A Helical Minibinder on Tetratricopeptide Repeat Protein 38: Mutations at the Modelled Interface

The target was tetratricopeptide repeat protein 38 from Bilateria, in a chain that may be only one domain of the protein. The surface covered by the binder was built mostly from helices. Its centre was greasy, lined with methionine, leucine, isoleucine, alanine and cysteine, while its rim was polar and carried several arginines and two aspartates. The binder was a minibinder of 91 residues. All structures and outcomes described here were computed by a structure prediction model, and none has been tested in the laboratory.

Target sequence: MAQTVGIAMCQAMIEYDQGNYDQAMELLYPLRYRIVDIGGSDAQRDLFNQLLIHTALKSDNKRHQKLGRCLLVERDSLRLDSPMTQRLQQTAMALHL

Starting design: SILNAALPKDAVLKALFRAFFSIGIPPDVEPELAQYYYVLFKMYKKYLKEKGEDTSEVEKVLAKLKKKAEPYLSEDSKKSVESIIDFLLNN

The two are predicted to dock like this:
Amino acid sequence: MAQTVGIAMCQAMIEYDQGNYDQAMELLYPLRYRIVDIGGSDAQRDLFNQLLIHTALKSDNKRHQKLGRCLLVERDSLRLDSPMTQRLQQTAMALHL
Amino acid sequence: SILNAALPKDAVLKALFRAFFSIGIPPDVEPELAQYYYVLFKMYKKYLKEKGEDTSEVEKVLAKLKKKAEPYLSEDSKKSVESIIDFLLNN
């Protein structure tokens, strides 16, 4: 279980570094619930969510872009008055809408 | 184990540092989270030095993050980031 998650994350980071954001998103998105269920640290959860959000926003796939906007709404509700979240929401609106 | 050993550790580490560095220099990151980015990018600086590569861009990011991160930095901050890297490299 944990080995499969670790390999998918490693491959996703390699895809992200290569600019393959749609592929990286397909690898990362299914892991979202598994990382939370494993009880990751605050650092693990936030770093994962930042990678996921940025991957989604950079993907050319419209479904990924919508998921990215949803992830930002969720972050805004969990972290009130976050300048970073607000900036990323403005960026997503400018790029995708 | 076997699946983790199939991926080159240096390639994973390089991709990790480059991905998070390219996400954006987050001067507007929440202060309590800045500590994790600071630790991560200090590790990136060390990685670049060991490879003989230029560190000037990561040093600029570290300078911007230092003030936000310092009040929160602890041994737990370092361990949290190190465990992510260990998980990726040995998992």

In the starting model, the binder's second helix lay along the target's Cys10, Met13 and Ile14, with Phe20 reaching Leu47 and Leu51. The loop around Asp28 and Glu30 and the start of the third helix faced the target's Arg75, Arg79 and Arg87. The last helix placed Phe87 and Leu88 against the target's first helix. Each mutant below was compared with the best design so far.

1. The first mutant carried alanine in place of Glu30 and alanine in place of Ser83. Glu30, in a loop, had formed a salt bridge with the target's Arg75 and a hydrogen bond to Ser82. Ser83, on the last helix, had hydrogen-bonded to Gln44. By the model, the mutant was much less likely to bind, and the starting design was kept. No trustworthy placement was predicted, so new contacts could not be read. Alanine can neither pair with an arginine nor form side-chain hydrogen bonds, which may explain the loss, but the two mutations were not separated.

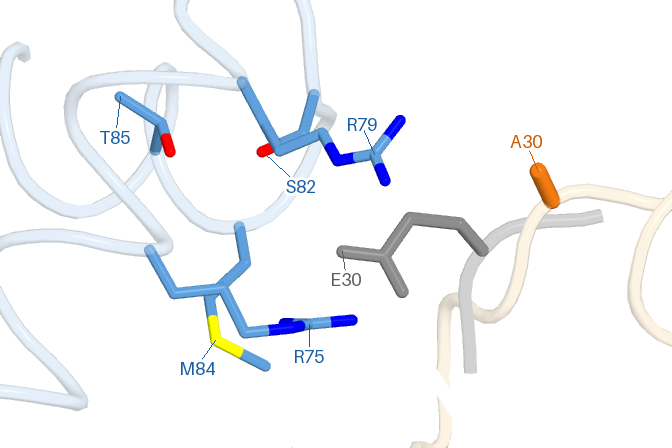
Alanine in place of Glu30, with the old side chain gray, the new one orange and target residues including Arg75, Arg79 and Ser82 blue. The close-ups each come from a single predicted structure, whose polar contacts are dashed; the discussion ignores those that don't recur across predictions.

2. The next mutant had serine in place of Leu3 and threonine in place of Leu33. Leu3, on the first helix, had made no lasting contact with the target, whereas Leu33, on the third, had lain against Asp46 and Arg79. The model rated this mutant about as likely to bind as its parent, and neither mutation was carried forward. Thr33 formed a hydrogen bond to Asp46, which perhaps made up for the greasy contact given up by leucine. Ser3 remained clear of the target.

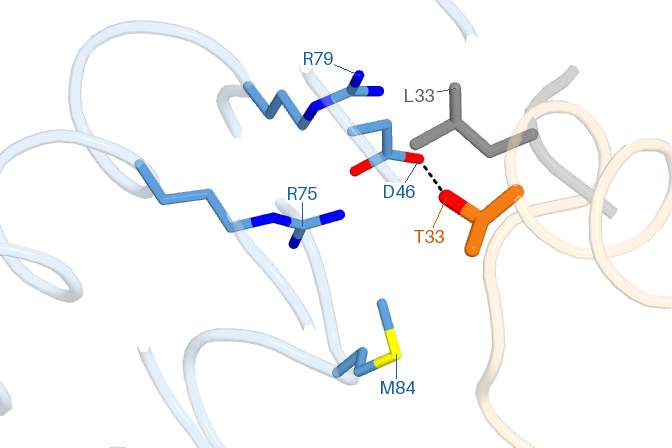
Threonine in place of Leu33, shown with the target's Asp46, Arg75, Arg79 and Met84.

3. Here tyrosine stood in place of Leu7 and glutamate in place of Ala15. Leu7 had rested on the target's Cys10, and Ala15, on the second helix, had fitted against Met13 and Ile14. The mutant came out much less likely to bind, by the model, and was dropped. Its position on the target was too uncertain for contacts to be assigned. A charged glutamate facing methionine and isoleucine is a plausible cause, though the bulkier Tyr7 may have contributed.

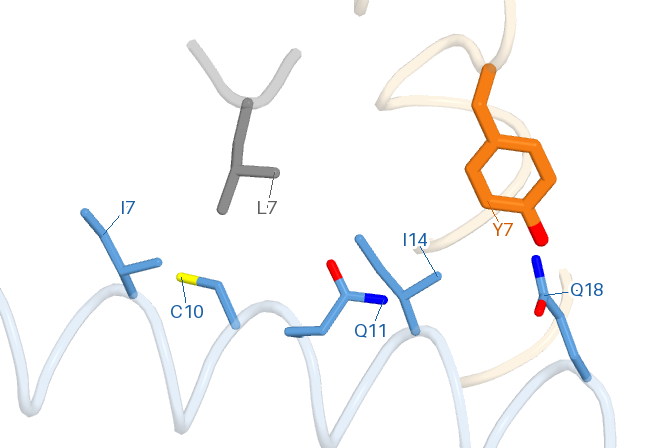
Tyrosine in place of Leu7, with the mutant laid onto the earlier design's pose near the target's Ile7, Cys10, Gln11 and Ile14.

4. This mutant combined glutamine in place of Leu33 with aspartate in place of Asn91. Leu33 had covered parts of Asp46 and Arg79, while Asn91, at the chain's end, had only grazed Ala2, Gln3 and Gly6. Binding was predicted to be much less likely, so the best design so far was unchanged. The model gave no dependable arrangement of the two chains. The earlier contacts do not explain so large a drop, especially as polar Thr33 had been tolerated in another pairing.

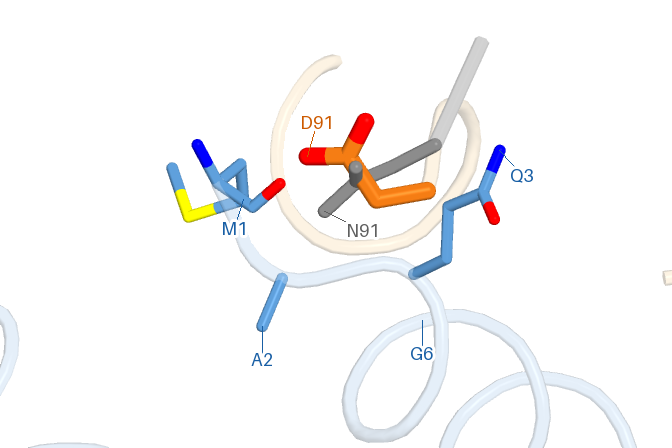
Aspartate in place of Asn91, shown with the target's Met1, Ala2, Gln3 and Gly6.

5. Two further mutations were glutamine in place of Asn4 and glycine in place of Asp28. Asn4 had made only slight contact with Ile7. Asp28 had done more: it lay against Pro83 and Met84, formed a salt bridge with Arg87 and shared a hydrogen bond with Met84 between the two backbones. The mutant was about as likely to bind, by the model, and the parent was retained. Gly28 kept the backbone hydrogen bond, and the backbone of Ser80 gained one to Gln44. These may have offset the lost salt bridge.

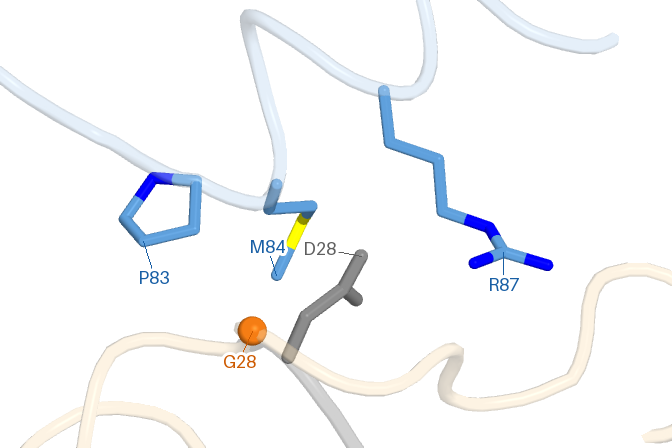
Glycine in place of Asp28, shown with the target's Pro83, Met84 and Arg87.

6. Isoleucine in place of Leu3 was paired with arginine in place of Val29. Leu3 had no lasting partner on the target, and Val29, in the loop, had rested on Met84. Once more the predicted likelihood of binding hardly moved, and the mutations were not kept. Ile3 now touched Gln11, and Arg29 formed a salt bridge with the target's Asp76, as opposite charges allow. Asp28, however, lost its contacts with Pro83 and Met84, so the gains may have been cancelled nearby.

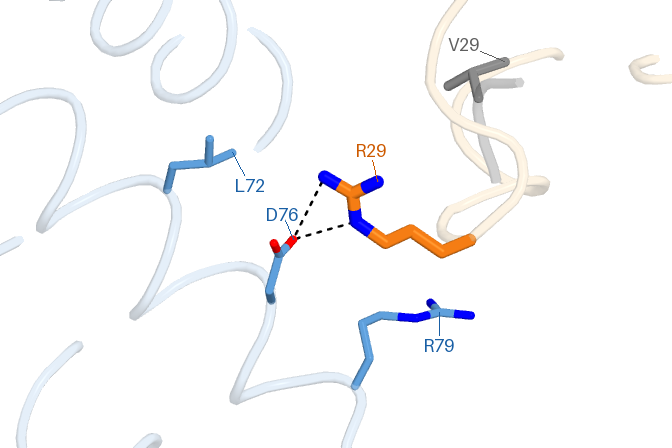
Arginine in place of Val29, with the old binder laid onto the new pose beside the target's Leu72, Asp76 and Arg79.

7. The following mutant had methionine in place of Ala15 and phenylalanine in place of Tyr36. Ala15 had sat against Met13 and Ile14, and Tyr36, on the third helix, against Ala43. The model found the mutant much less likely to bind, and it was set aside. It also offered no reliable view of the new side chains. Methionine is much larger than alanine and may have been too big for the space between the helices, but the pairing leaves the share of Phe36 unknown.

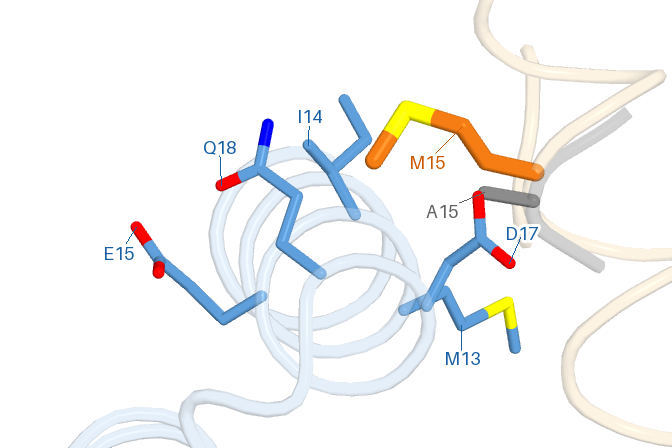
Methionine in place of Ala15, with the mutant laid onto the earlier design's pose near the target's Met13, Ile14 and Asp17.

8. Glutamate was then placed at two positions, in place of Val12 and in place of Leu33. Val12, on the second helix, had lain against Cys10, and Leu33 against Asp46 and Arg79. This mutant was much less likely to bind, by the model, and the best design so far stood. The predicted placement was too uncertain to show what either glutamate did. A charge at position 12 would have replaced a greasy contact, which could account for the loss. Glu33 was not tested alone.

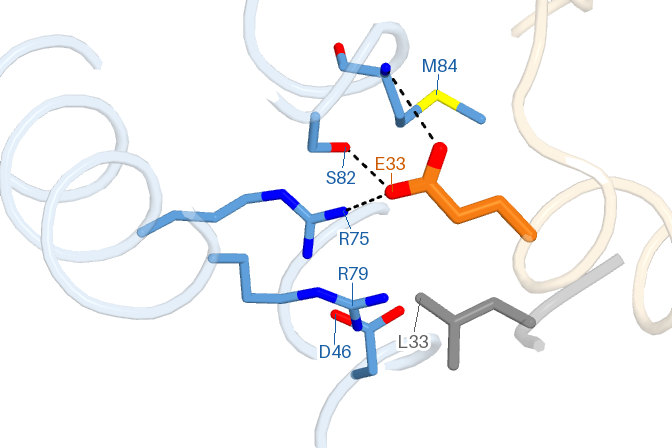
Glutamate in place of Leu33, shown with the target's Asp46, Arg75, Arg79 and Met84.

9. Both mutations of the next mutant lay near the chain's end: methionine in place of Phe87 and threonine in place of Asn91. Phe87 had covered Ala2, Val5 and Gly6, and Asn91 had brushed Ala2, Gln3 and Gly6. Predicted binding was about as likely as before, and neither mutation was adopted. Met87 kept only faint contact with Ala2 and Gly6, while Thr91 settled against Gln3, Gly6 and Ile7. The firmer contact at 91 may have balanced the weaker one at 87.

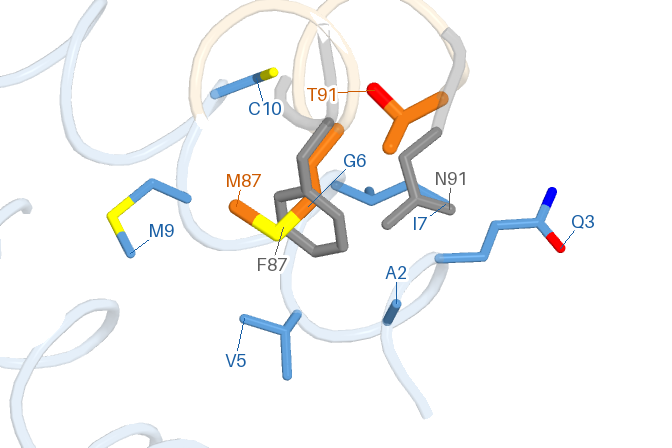
Threonine in place of Asn91 and methionine in place of Phe87, shown with the target's Ala2, Gln3, Val5, Gly6 and Ile7.

10. Aspartate in place of Glu30 was joined with threonine in place of Leu33. Glu30 had held Arg75 by a salt bridge and Ser82 by a hydrogen bond; Leu33 had leaned on Asp46 and Arg79. By the model the mutant was less likely to bind, and it was not kept. Asp30 now only skimmed Arg79, and Thr33 made faint contact with Asp46, Arg79 and Met84. The lost salt bridge probably mattered, although which mutation disturbed it cannot be told.

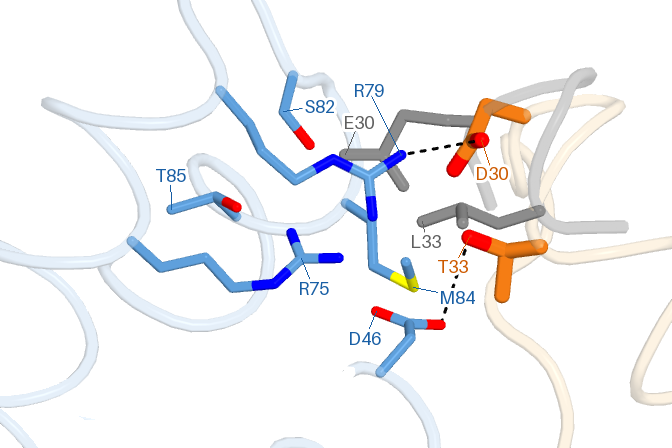
Aspartate in place of Glu30 and threonine in place of Leu33, shown with the target's Asp46, Arg75, Arg79 and Ser82.

11. Asparagine in place of Asp28 came with lysine in place of Glu32. Asp28 had paired with Arg87 and touched Pro83 and Met84, and Glu32, on the third helix, had formed a salt bridge with Arg79. The mutant was judged much less likely to bind, leaving the starting design in place. The new contacts could not be resolved with any confidence. Lysine would bring a positive charge towards the positive Arg79, a likely source of trouble, yet Asn28 was changed at the same time.

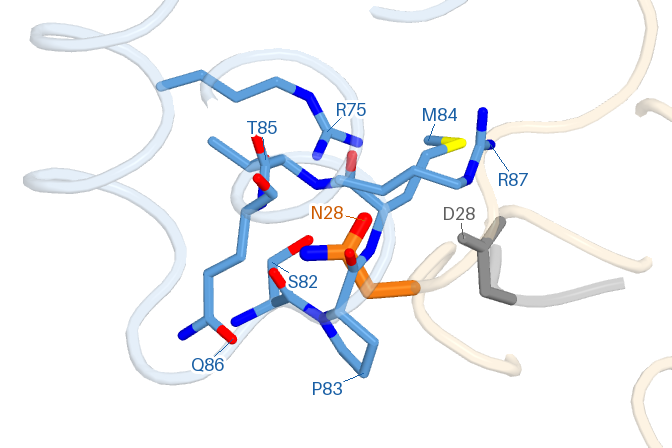
Asparagine in place of Asp28, with the mutant laid onto the earlier design's pose near the target's Pro83, Met84 and Arg87.

12. Aspartate in place of Glu30 was tried again, this time with phenylalanine in place of Tyr37. Glu30 had its salt bridge with Arg75 and hydrogen bond to Ser82, and Tyr37, on the third helix, lay against Leu47. This mutant was more likely to bind, by the model, and became the best design so far, with both mutations carried forward. Asp30 formed salt bridges with Arg75 and Arg79 and kept the hydrogen bond to Ser82; Phe37 stayed on Leu47. The added charge pairing may have helped, but the contribution of Phe37 was not isolated.

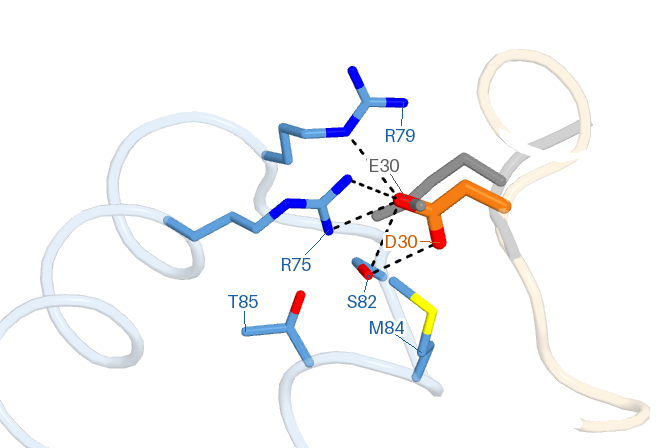
Aspartate in place of Glu30, shown with the target's Arg75, Arg79, Ser82 and Met84.

13. Two glutamates were introduced into the new parent, in place of Ala19 and in place of Leu88. Ala19, on the second helix, had touched Tyr16, and Leu88, on the last, had been set among Met9, Cys10 and Met13. Binding became much less likely in the prediction, and both mutations were discarded. No believable pose came with the result. Placing a charge among the methionines is an unfavourable exchange for leucine and may explain much of it, with Glu19 a possible partner in the damage.

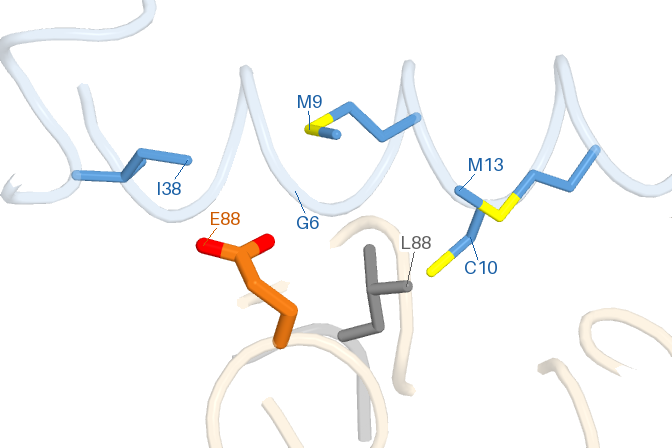
Glutamate in place of Leu88, with the mutant laid onto the earlier design's pose near the target's Met9, Cys10 and Met13.

14. In this mutant tryptophan stood in place of Phe37 and leucine in place of Phe87. Phe37 had rested on Leu47, and Phe87 had covered Ala2, Val5, Gly6 and Ile38. The model made the mutant less likely to bind, so the parent was kept. Trp37 reached both Leu47 and Gln50, but Leu87 had no lasting contact with the target. Leucine is smaller than phenylalanine and lacks its aromatic ring, so the loss at 87 may have outweighed the gain at 37.

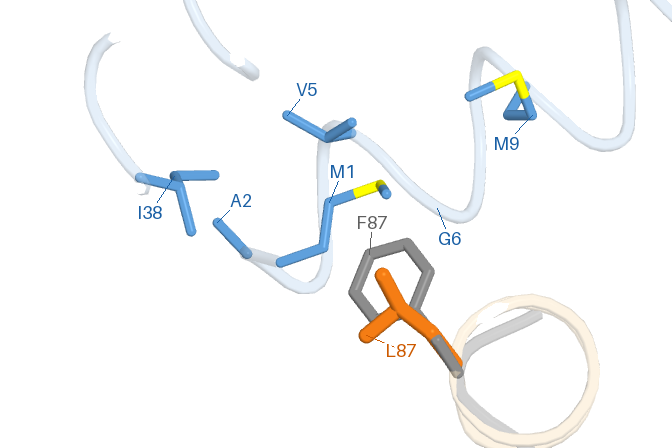
Leucine in place of Phe87, shown with the target's Ala2, Val5, Gly6, Met9 and Ile38.

15. Aspartate in place of Leu33 was combined with glutamine in place of Asn91. Leu33 now lay against Asp46, Gln50 and Met84, while Asn91 touched Gly6 and formed a hydrogen bond to Gln3 through its backbone. The mutant was much more likely to bind, by the model; it became the best design so far, and both mutations were carried forward. Asp33 formed salt bridges with Arg75 and Arg79, despite lying near the like-charged Asp46. Gln91 kept only the contact with Gly6. The new charge pairs are the likelier reason, though the mutations came together.

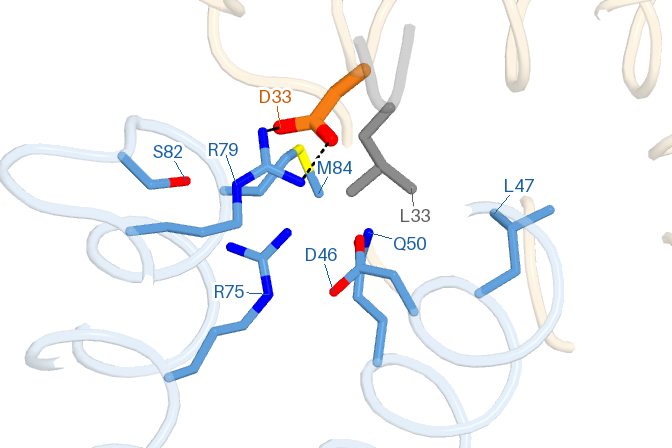
Aspartate in place of Leu33, shown with the target's Asp46, Gln50, Arg75, Arg79 and Met84.

16. The same two positions were then changed to asparagine, in place of Asp33 and in place of Gln91. Asp33 had its salt bridges with Arg75 and Arg79, and Gln91 its contact with Gly6. The prediction was less favourable: the mutant was less likely to bind, and the parent remained. Asn33 formed hydrogen bonds to Asp46 and Gln50, and Asn91 touched Gln3 and Gly6. Asparagine has no charge to offer the arginines, which would fit the decline, with some doubt left by the change at 91.

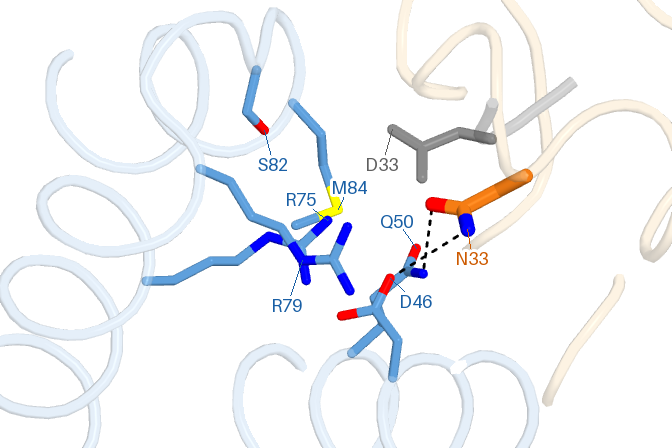
Asparagine in place of Asp33, shown with the target's Asp46, Gln50, Arg75 and Arg79.

17. The last mutant had phenylalanine in place of Leu88 and glutamate in place of Gln91. Leu88 had lain against Met9 and Cys10, and Gln91 against Gly6. It was less likely to bind, by the model, and neither mutation was taken up. Phe88 touched Met9, Met13 and Leu51, and Glu91 moved to Ala2. Neighbouring Phe87 shifted as well, giving up Ala2 and Gly6 for Met9 and Ile35. The larger ring at 88 may have displaced it, but the part played by Glu91 is unknown.

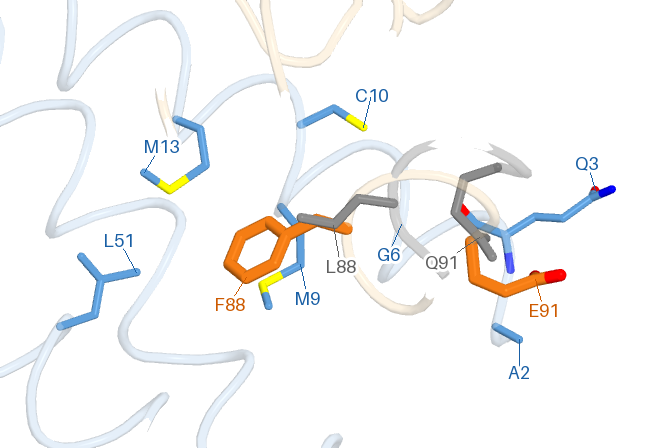
Phenylalanine in place of Leu88 and glutamate in place of Gln91, shown with the target's Ala2, Gly6, Met9, Met13 and Leu51.

The best design overall was therefore the one carrying Asp30, Asp33, Phe37 and Gln91, which the model rated much more likely to bind than the starting design.

Final design: SILNAALPKDAVLKALFRAFFSIGIPPDVDPEDAQYFYVLFKMYKKYLKEKGEDTSEVEKVLAKLKKKAEPYLSEDSKKSVESIIDFLLNQ

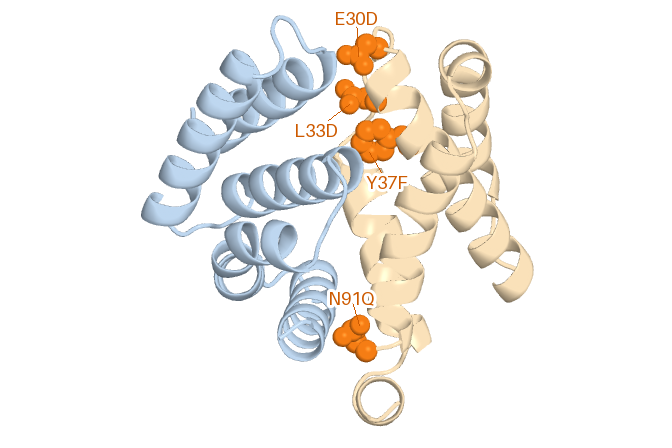
The whole final complex, with the target pale blue, the binder pale orange and the side chains that differ from the starting design shown as orange spheres.

What this target wants from a binder, as far as the predictions favor anything, is a greasy core with acidic side chains at the arginine-rich edge. At that edge, aspartate at 30 and 33 was predicted to pair with the target's Arg75 and Arg79. Asp30 did well beside Phe37 but not beside Thr33, so its value depended on its surroundings. At 33, aspartate was favored over leucine and asparagine, always with a change at 91. Glutamate there failed only alongside Glu12, so it was never fairly judged. Glu32 also faced Arg79, and lysine there is best avoided, although its one trial included Asn28. The salt bridge from Asp28 to Arg87 seemed dispensable, since glycine was tolerated.

On the second helix, the predictions favor small or greasy side chains at 12, 15 and 19, facing Cys10, Ile14, Met13 and Tyr16. Glutamate at any of them, and methionine at 15, appeared only in mutants that fared much worse, though always with a second mutation. Phe37 suited Leu47; tryptophan held that contact but was tested only with Leu87. On the last helix, phenylalanine at 87 and leucine at 88 remained the preferred pair against the target's first helix. Met87 was tolerated beside Thr91, whereas a charge at 88 looked risky. Position 91 accepted several polar residues, and its own effect remained unresolved.